# Fitting a Minibinder to Cytidine Deaminase

How do we cover exposed hydrophobic side chains when charged and polar groups sit right beside them? That is the problem at this site on cytidine deaminase, where a helix presents phenylalanine and valine next to glutamate, glutamine and lysine. A binder has to shield the greasy groups from water without stranding the polar ones.

Here is the target: MTVINKFVLMEQAKKVLKNAYCPYSKFPVGAAILFKDGKVITGANIENVSFGVTNCAERSAIFYGASQGYRKGDILAIAVAGETEDYLPPCNICRQVMVEFCEPDTLVFLLNGKGNILELRLEELVPYSFSSLEM

And here is our starting minibinder: SNYYPYNANREDYEELIRYAKEKLKKYAKDPRKRRLALETIRLSREAIKNGDYSSETFERVIELLMELMQ

Folding the sequences together gives this model.
């Protein structure tokens, strides 16, 4: 049984901040995904001058995980780190990607500038999401 | 840097102890990881006993766990 610790996972998200490509916002964001098998995959935001092409940290990590064969039901938790005073919730595009690859009870850890960690379930971020065409 | 130091509390250390105990079970045959898990438990218990919730101590314990995960 894989054990979840919010401080350990958040520290892994923080460590990837240095890899962010954020010349336009100057605002690095890091994410760490803990999978059921204990693997951790990280990602940082990768910006583009056309902001519609910008890839957020959460998506960077999720897409890499999917490319390694991970699928819906494999993710236990996601931590998101940014250098903000307030908690940095995922954007709407990232929330939809999270719904595709996560369960409603997947844990999401957000960080504020004082080092406090807010723990949420995915369903608290996306209470009316679509996860299939039958919706 | 952009973060203020985080001051821990008793529950934070209790969670780290639970986490380290599970790693101790998982890595029982890995002497380096076993030693790091045991040290995490010992330092966390010492912090609670001494009322040491400083950011310096908490950061040191987190660093042990990060080393364990490598």
């Amino acid at each position: 049984m894989t054990v979840i610790n919010k401080f350990v996972l958040m520290e892994q998200a923080k460590k990837v901040l240095k890899n962010a490509y954020c010349p336009y916002s100057k605002f690095p964001v890091g994410a760490a995904i803990l999978f059921k098998d204990g693997k951790v995959i990280t990602g940082a935001n990768i910006e583009n001058v056309s902001f519609g092409v910008t890839n957020c940290a959460e998506r960077s990590a999720i897409f890499y995980g999917a490319s390694q064969g991970y699928r819906k039901g494999d993710i236990l938790a996601i931590a998101v780190a940014g250098e903000t005073e307030d908690y940095l919730p995922p954007c709407n595009i990232c929330r939809q990607v999270m719904v595709e690859f996560c369960e409603p009870d997947t844990l999401v850890f957000l960080l504020n500038g004082k080092g406090n960690i807010l723990e949420l379930r995915l369903e608290e971020l996306v209470p009316y999401s679509f996860s299939s065409l039958e919706m | 840097s952009n973060y203020y130091p985080y001051n821990a509390n008793r529950e934070d250390y209790e969670e780290l102890i639970r986490y380290a105990k599970e790693k101790l079970k998982k890595y029982a045959k890995d002497p380096r990881k076993r030693r790091l898990a045991l040290e995490t438990i010992r330092l966390s218990r010492e912090a609670i006993k001494n009322g040491d919730y400083s950011s310096e101590t908490f950061e040191r314990v987190i660093e042990l766990l990060m080393e364990l995960m490598q």

Every structure and outcome here is computed rather than measured, so treat each effect on binding as a model's plausible guess.

At the start, the binder's N-terminal loop lies against target Phe7, Gly82 and the stretch from Leu111 to Gly115. Binder helix 1 meets target Val3, Asn5, Phe7 and Val8, while helix 3 follows the target helix from Phe7 to Lys15. Each trial modifies the best design so far, which I call the reference.

## Helices 1 and 3 against the target helix

We begin with P5D/Y19F. Binder Pro5, in the loop, grazes target Lys114, and Tyr19, in helix 1, rests on target Val3, Asn5 and Val8. The modelled interface improves, and this becomes the reference. Both new residues keep those contacts, binder Ile62 gains target Phe7, and binder Tyr3 loses its hydrogen bond to the backbone of target Gly82. Dropping a hydroxyl may suit the valines, but either change could be responsible.

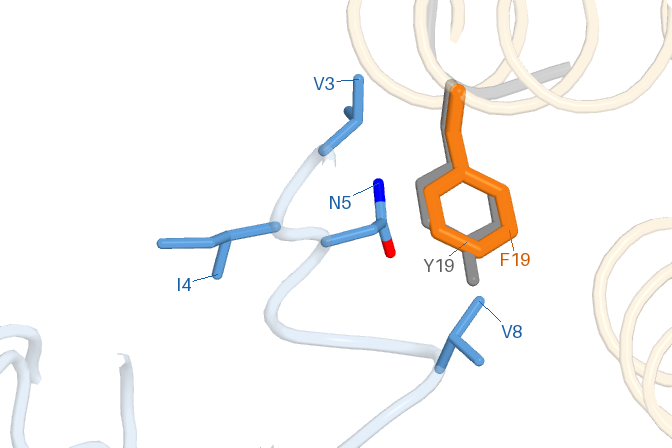
Y19F near target Val3, Asn5 and Val8, with the old side chain gray, the new one orange and target residues blue. These views use one predicted model apiece and draw its polar contacts as dashes; a bond that most other predictions lack is treated as absent in the text.

Next comes D12S/Q70F. Binder Asp12, in helix 1, lies against target Phe7, while the binder's terminal Gln70 just reaches target Lys15. The variant scores far below the reference and cannot be placed reliably. Serine may be too small to stand in for aspartate, or the new ring may lack a sheltered spot.

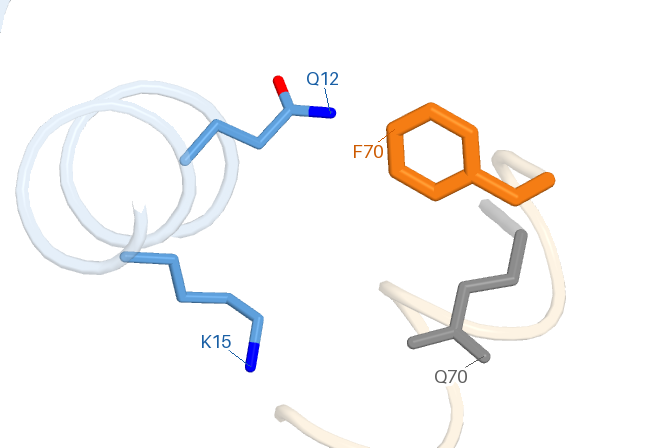
Q70F beside target Gln12 and Lys15.

Now consider I62N/M66A in helix 3, where binder Ile62 touches target Phe7 and Glu11, and binder Met66 spans target Glu11, Gln12 and Lys15. The pair is predicted to destabilize the complex severely. No dependable binding mode emerges, plausibly because making one side chain polar and shortening the other removes much of this helix's nonpolar face.

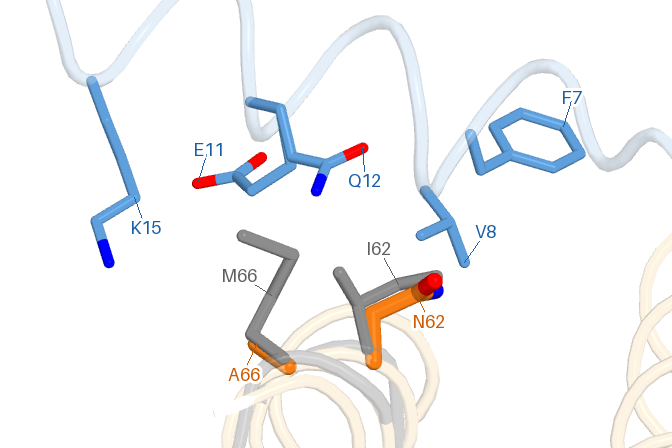
I62N/M66A laid onto the reference pose, with target Phe7, Val8, Glu11, Gln12 and Lys15.

In E15D/L65P, binder Glu15 of helix 1 starts out brushing target Asn5 and Lys6, and Leu65 of helix 3 sits on target Val8. The modelled interaction gets weaker. Asp15 brushes only Asn5, and Pro65 still meets Val8. Binder Met69 also reaches Val8, and binder Tyr4 gains target Leu111 and a hydrogen bond to the target's Gly82 backbone. Proline's strain on the helix may outweigh those additions.

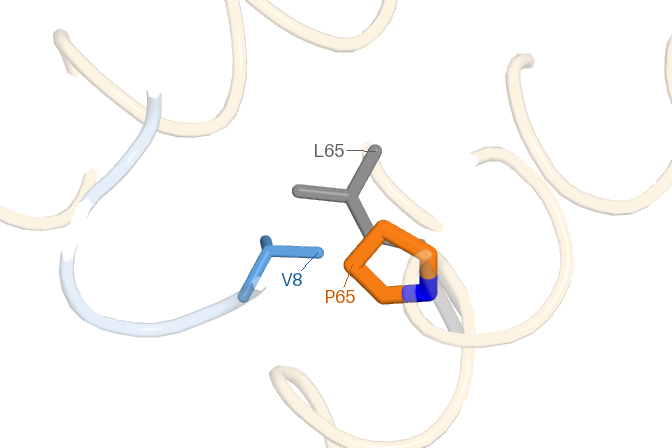
L65P next to target Val8.

What about M66L alone, replacing the methionine that lies across target Glu11, Gln12 and Lys15? It scores level with the reference, so we keep methionine. Leucine touches the same residues, while binder Glu63 forms a salt bridge with target Lys15 but approaches the like charge of target Glu11. Either bulky nonpolar side chain seems adequate, and the electrostatic effects may cancel.

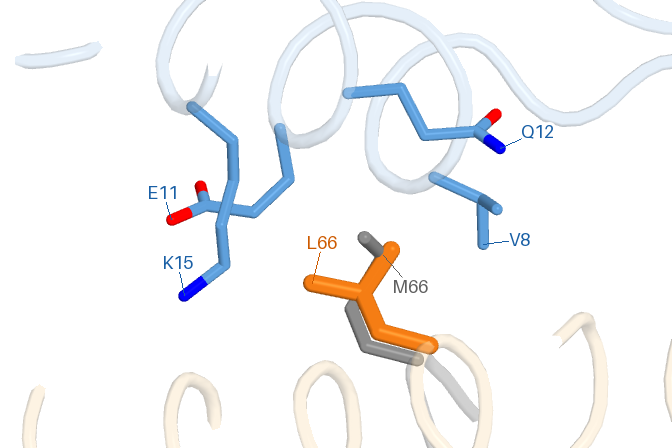
M66L among target Val8, Glu11, Gln12 and Lys15.

Back in helix 1, L16P replaces a leucine that only skims target Asn5. The modelled interface deteriorates sharply, leaving no trustworthy placement. With so little direct contact to lose, the likely cause is the binder's fold, since proline lacks the amide hydrogen that a helix uses for its backbone hydrogen bonds.

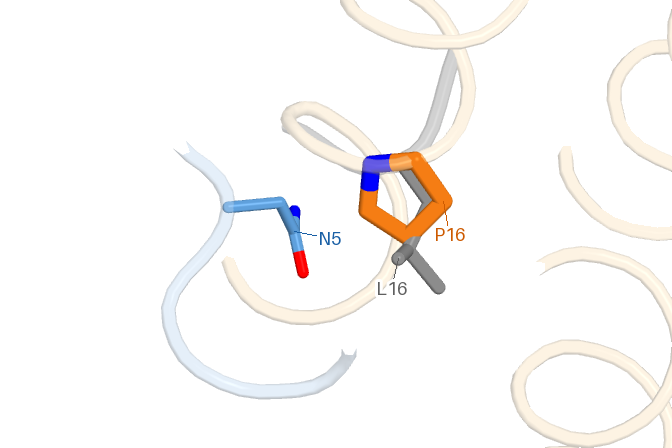
L16P laid onto the reference pose, near target Asn5.

On the same helix we have E15F/F19E. Binder Glu15 lightly touches target Asn5 and Lys6, and binder Phe19 covers target Val3, Asn5 and Val8. This variant scores far below the reference, and its position is uncertain. A carboxylate is probably a poor cover for valines, and a ring one turn away apparently cannot compensate.

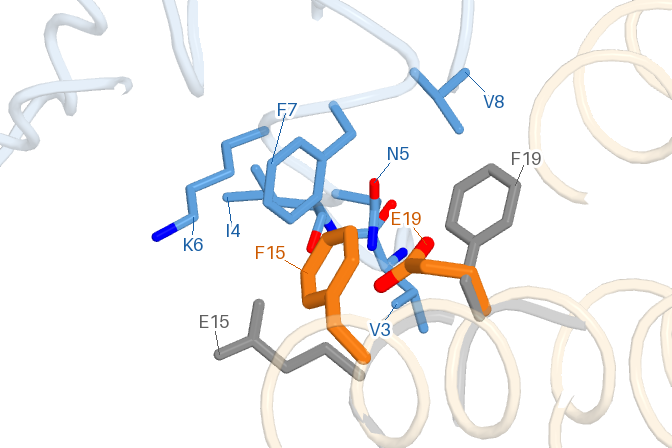
E15F/F19E laid onto the reference pose, along target Val3 through Val8.

## The N-terminal loop and its neighboring helices

Y4M/L16P changes binder Tyr4, which has no consistent target contact in this reference, along with the leucine that skims target Asn5. The modelled interaction gets much weaker, with no clear docking arrangement. L16P does comparable damage alone, so we learn little about methionine in the loop.

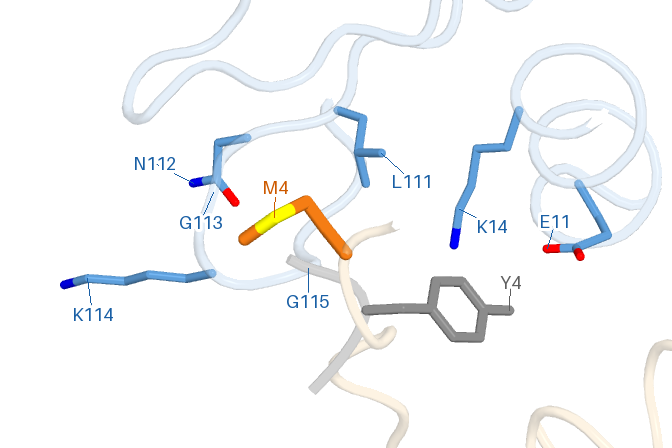
Y4M with target Glu11, Lys14 and Leu111 through Gly115.

Y4R/L65F alters that same loop tyrosine and the helix 3 leucine on target Val8. Together they are predicted to destabilize the complex greatly, and no reliable contacts can be read. Phenylalanine might crowd Val8, or arginine might be repelled by target Lys14, but this trial cannot separate the two.

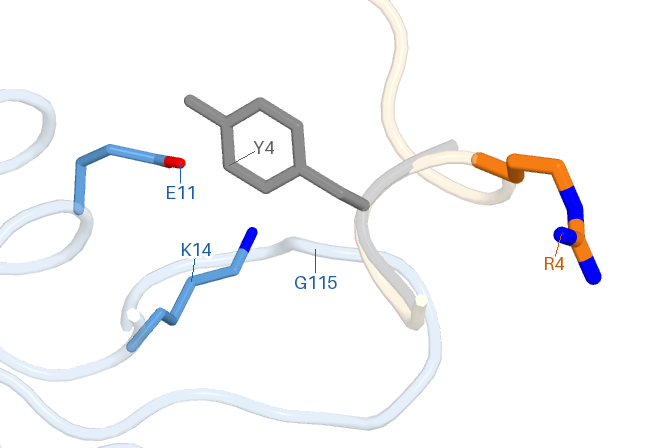
Y4R laid onto the reference pose, near target Glu11, Lys14 and Gly115.

With D12L, the aspartate against target Phe7 becomes a leucine. The design scores far below the reference. The binder adopts a different pose, with its Leu12 on target Pro89, Arg95 and Leu125. So an aromatic neighbor does not guarantee that a greasier residue helps. Perhaps aspartate supports the start of helix 1, or leucine creates a competing sticky patch.

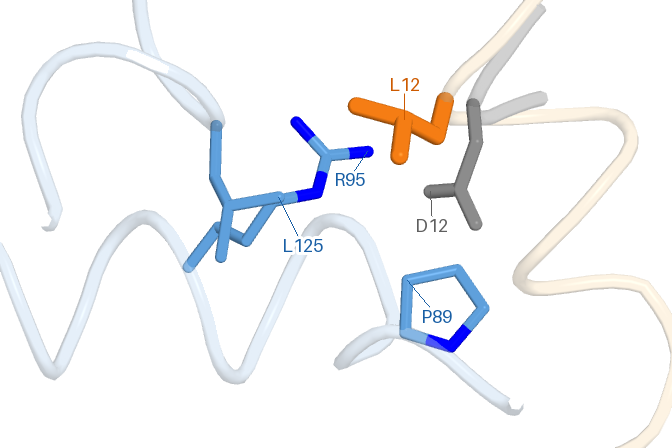
D12L with target Pro89, Arg95 and Leu125, the reference binder laid onto the variant's pose.

E15Q removes the charge from the binder glutamate at the fringe of target Asn5 and Lys6. The modelled interface deteriorates badly. Glutamine keeps both light contacts, binder Tyr3 now touches and hydrogen-bonds to target Glu11, binder Asp5 settles on target Lys114, and binder Met66 loses target Gln12. These shifts do not explain so large a drop, though lost attraction to Lys6 might contribute.

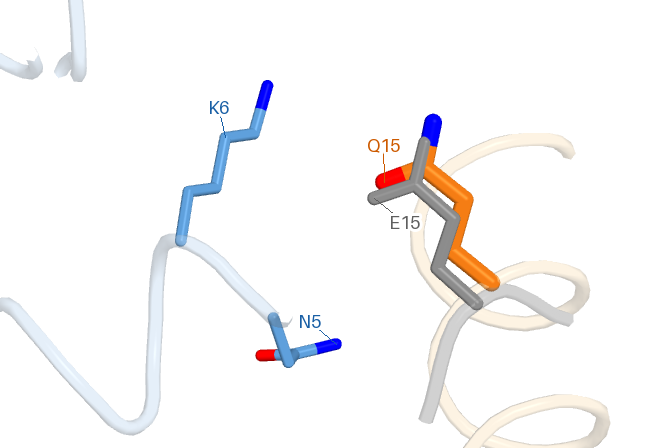
E15Q beside target Asn5 and Lys6.

## Helix 2, behind the contact surface

T40A replaces a helix 2 threonine that makes no lasting contact with the target. The change is predicted to stabilize the complex, and we carry it forward. Ala40 has no steady partner on the target either, but binder Tyr4 now rests on target Leu111. Alanine favors helices more than threonine does, so I suspect an indirect benefit through the fold.

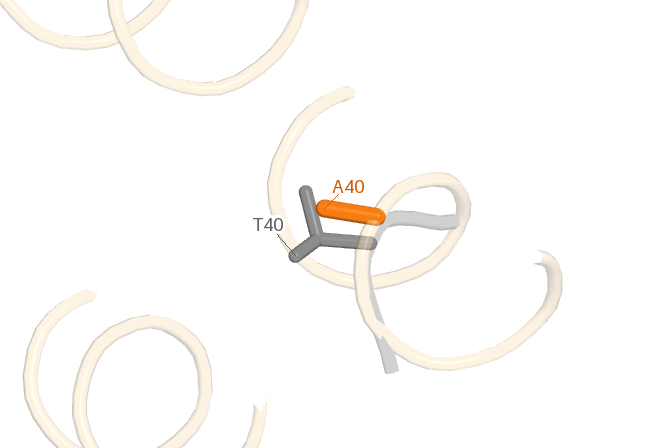
T40A in the binder, with no target residue close enough to draw.

## Around target Phe7 and the adjoining strands

Take Y6F/E22K. Binder Tyr6 lies against target Phe7, Gly115 and Asn116 and shares a backbone hydrogen bond with target Lys114, while Glu22, in helix 1, touches target Val3. The result scores far below the reference. Both replacements keep their packing partners, but the backbone bond disappears and binder Tyr4 leaves target Leu111. The hydroxyl may help position the loop, although the charge reversal could matter just as much.

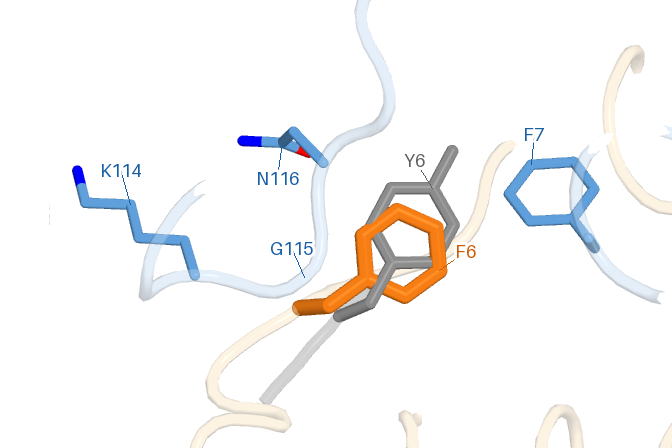
Y6F with target Phe7, Lys114, Gly115 and Asn116.

Then we have Y4L/E15F. In the current reference, binder Tyr4 contacts target Lys14, Leu111 and Gly115 and hydrogen-bonds to the target's Gly82 backbone, while binder Glu15 grazes target Asn5, Lys6 and Phe7. The modelled interaction gets far weaker, with no convincing pose. Leucine cannot offer tyrosine's hydroxyl, and position 15 again loses its charge, so either change might be to blame.

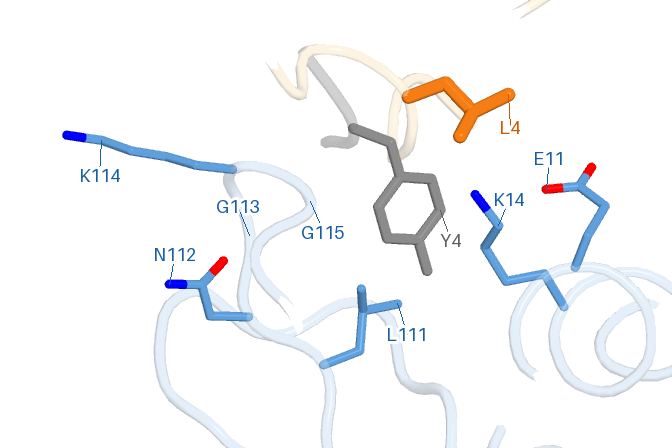
Y4L laid onto the reference pose, with target Glu11, Lys14 and Leu111 through Gly115.

D12N/M66E neutralizes the aspartate on target Phe7 and replaces the methionine across target Glu11, Gln12 and Lys15. The modelled interface deteriorates steeply, and the binder's placement is unresolved. Binder Glu66 could be repelled by target Glu11, and position 12 may need its charge.

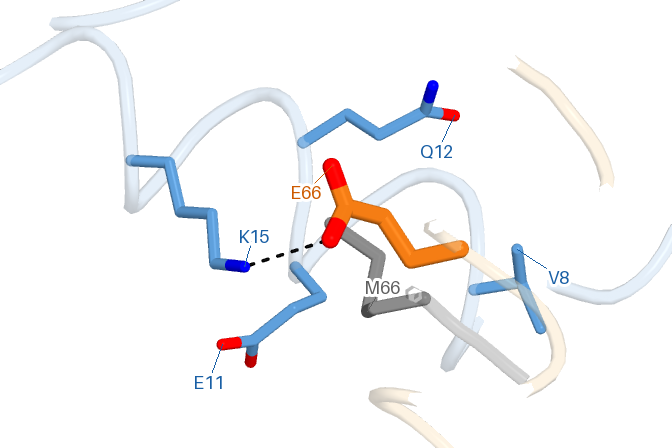
M66E among target Val8, Glu11, Gln12 and Lys15.

## The target's N-terminus and the Val8 patch

In E22Y/E59D, binder Glu22 starts on target Val3, while Glu59, in helix 3, has no regular target partner. The modelled interaction gets stronger, and both changes enter the reference. Tyr22 covers target Thr2 as well as Val3, Asp59 remains without steady contact, and binder Met69 gains target Val8. The broad ring is an appealing explanation, though it is never tested alone.

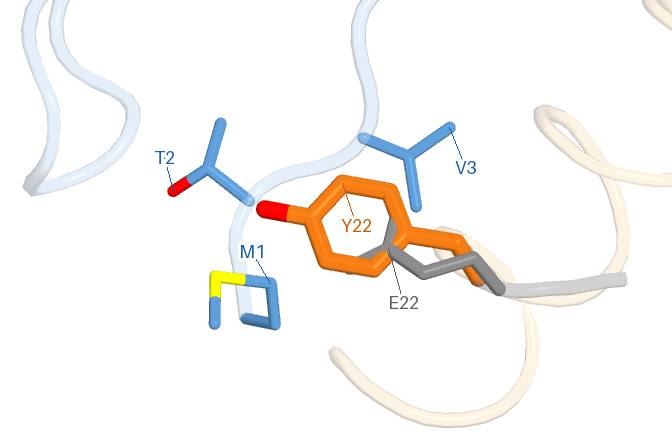
E22Y beside target Met1, Thr2 and Val3.

F58M/M69V alters helix 3, where binder Phe58 meets target Phe7 and binder Met69 meets target Val8. This design scores below the reference. Both partners are retained, binder Glu15 adds a hydrogen bond from its backbone to target Asn5, and binder Leu16 reaches Phe7. The contacts alone do not explain the decline, but losing a ring or introducing a short, branched valine may loosen the fit.

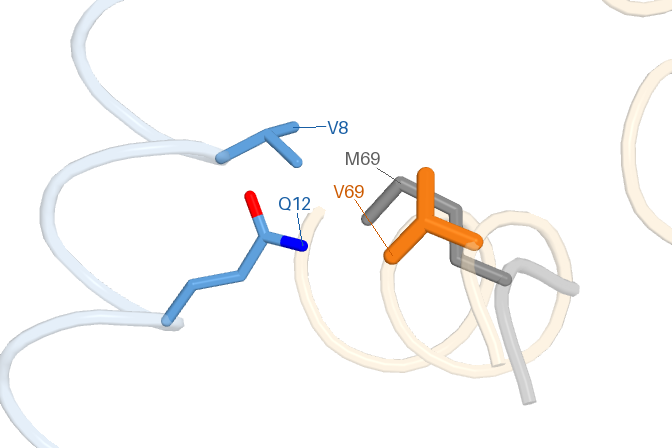
M69V near target Val8 and Gln12.

## The interface as a whole

The best design carries P5D/Y19F/E22Y/T40A/E59D. It scores far above the start, and its interface is predicted with confidence.

Its sequence is: SNYYDYNANREDYEELIRFAKYKLKKYAKDPRKRRLALEAIRLSREAIKNGDYSSETFDRVIELLMELMQ

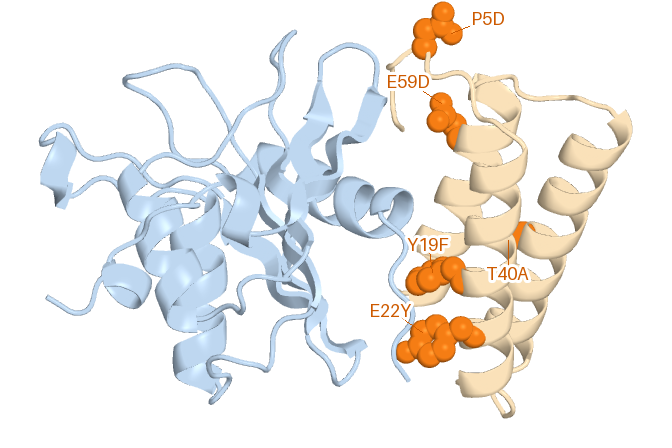
The final complex, with the target pale blue, the binder pale orange and side chains that differ from the start as orange spheres.

So what does this target want? The predictions favor a broad, mostly nonpolar cover for its N-terminal region. Binder Phe19 and Tyr22 together lay rings over target Thr2, Val3, Asn5 and Val8. Binder Tyr6, Phe58 and Ile62 surround target Phe7, and binder Leu65 and Met69 bring aliphatic bulk to target Val8. Binder position 66 accepts methionine or leucine across target Glu11, Gln12 and Lys15.

They also favor particular polar groups on the binder: Tyr4 hydrogen-bonding to the backbone of target Gly82 while resting on target Leu111, aspartate at position 12 and glutamate at position 15. Behind the interface, they prefer alanine to threonine at position 40.

The clearest things to avoid, each tested alone, are leucine at binder position 12, glutamine at 15 and proline at 16. Paired changes argue more tentatively against charge at 19 or 66, lysine at 22, a polar residue at 62, and proline or a ring at 65. In these predictions, a residue with little or no target contact can matter a great deal, so give the binder's fold and fringe the same care as its contact face.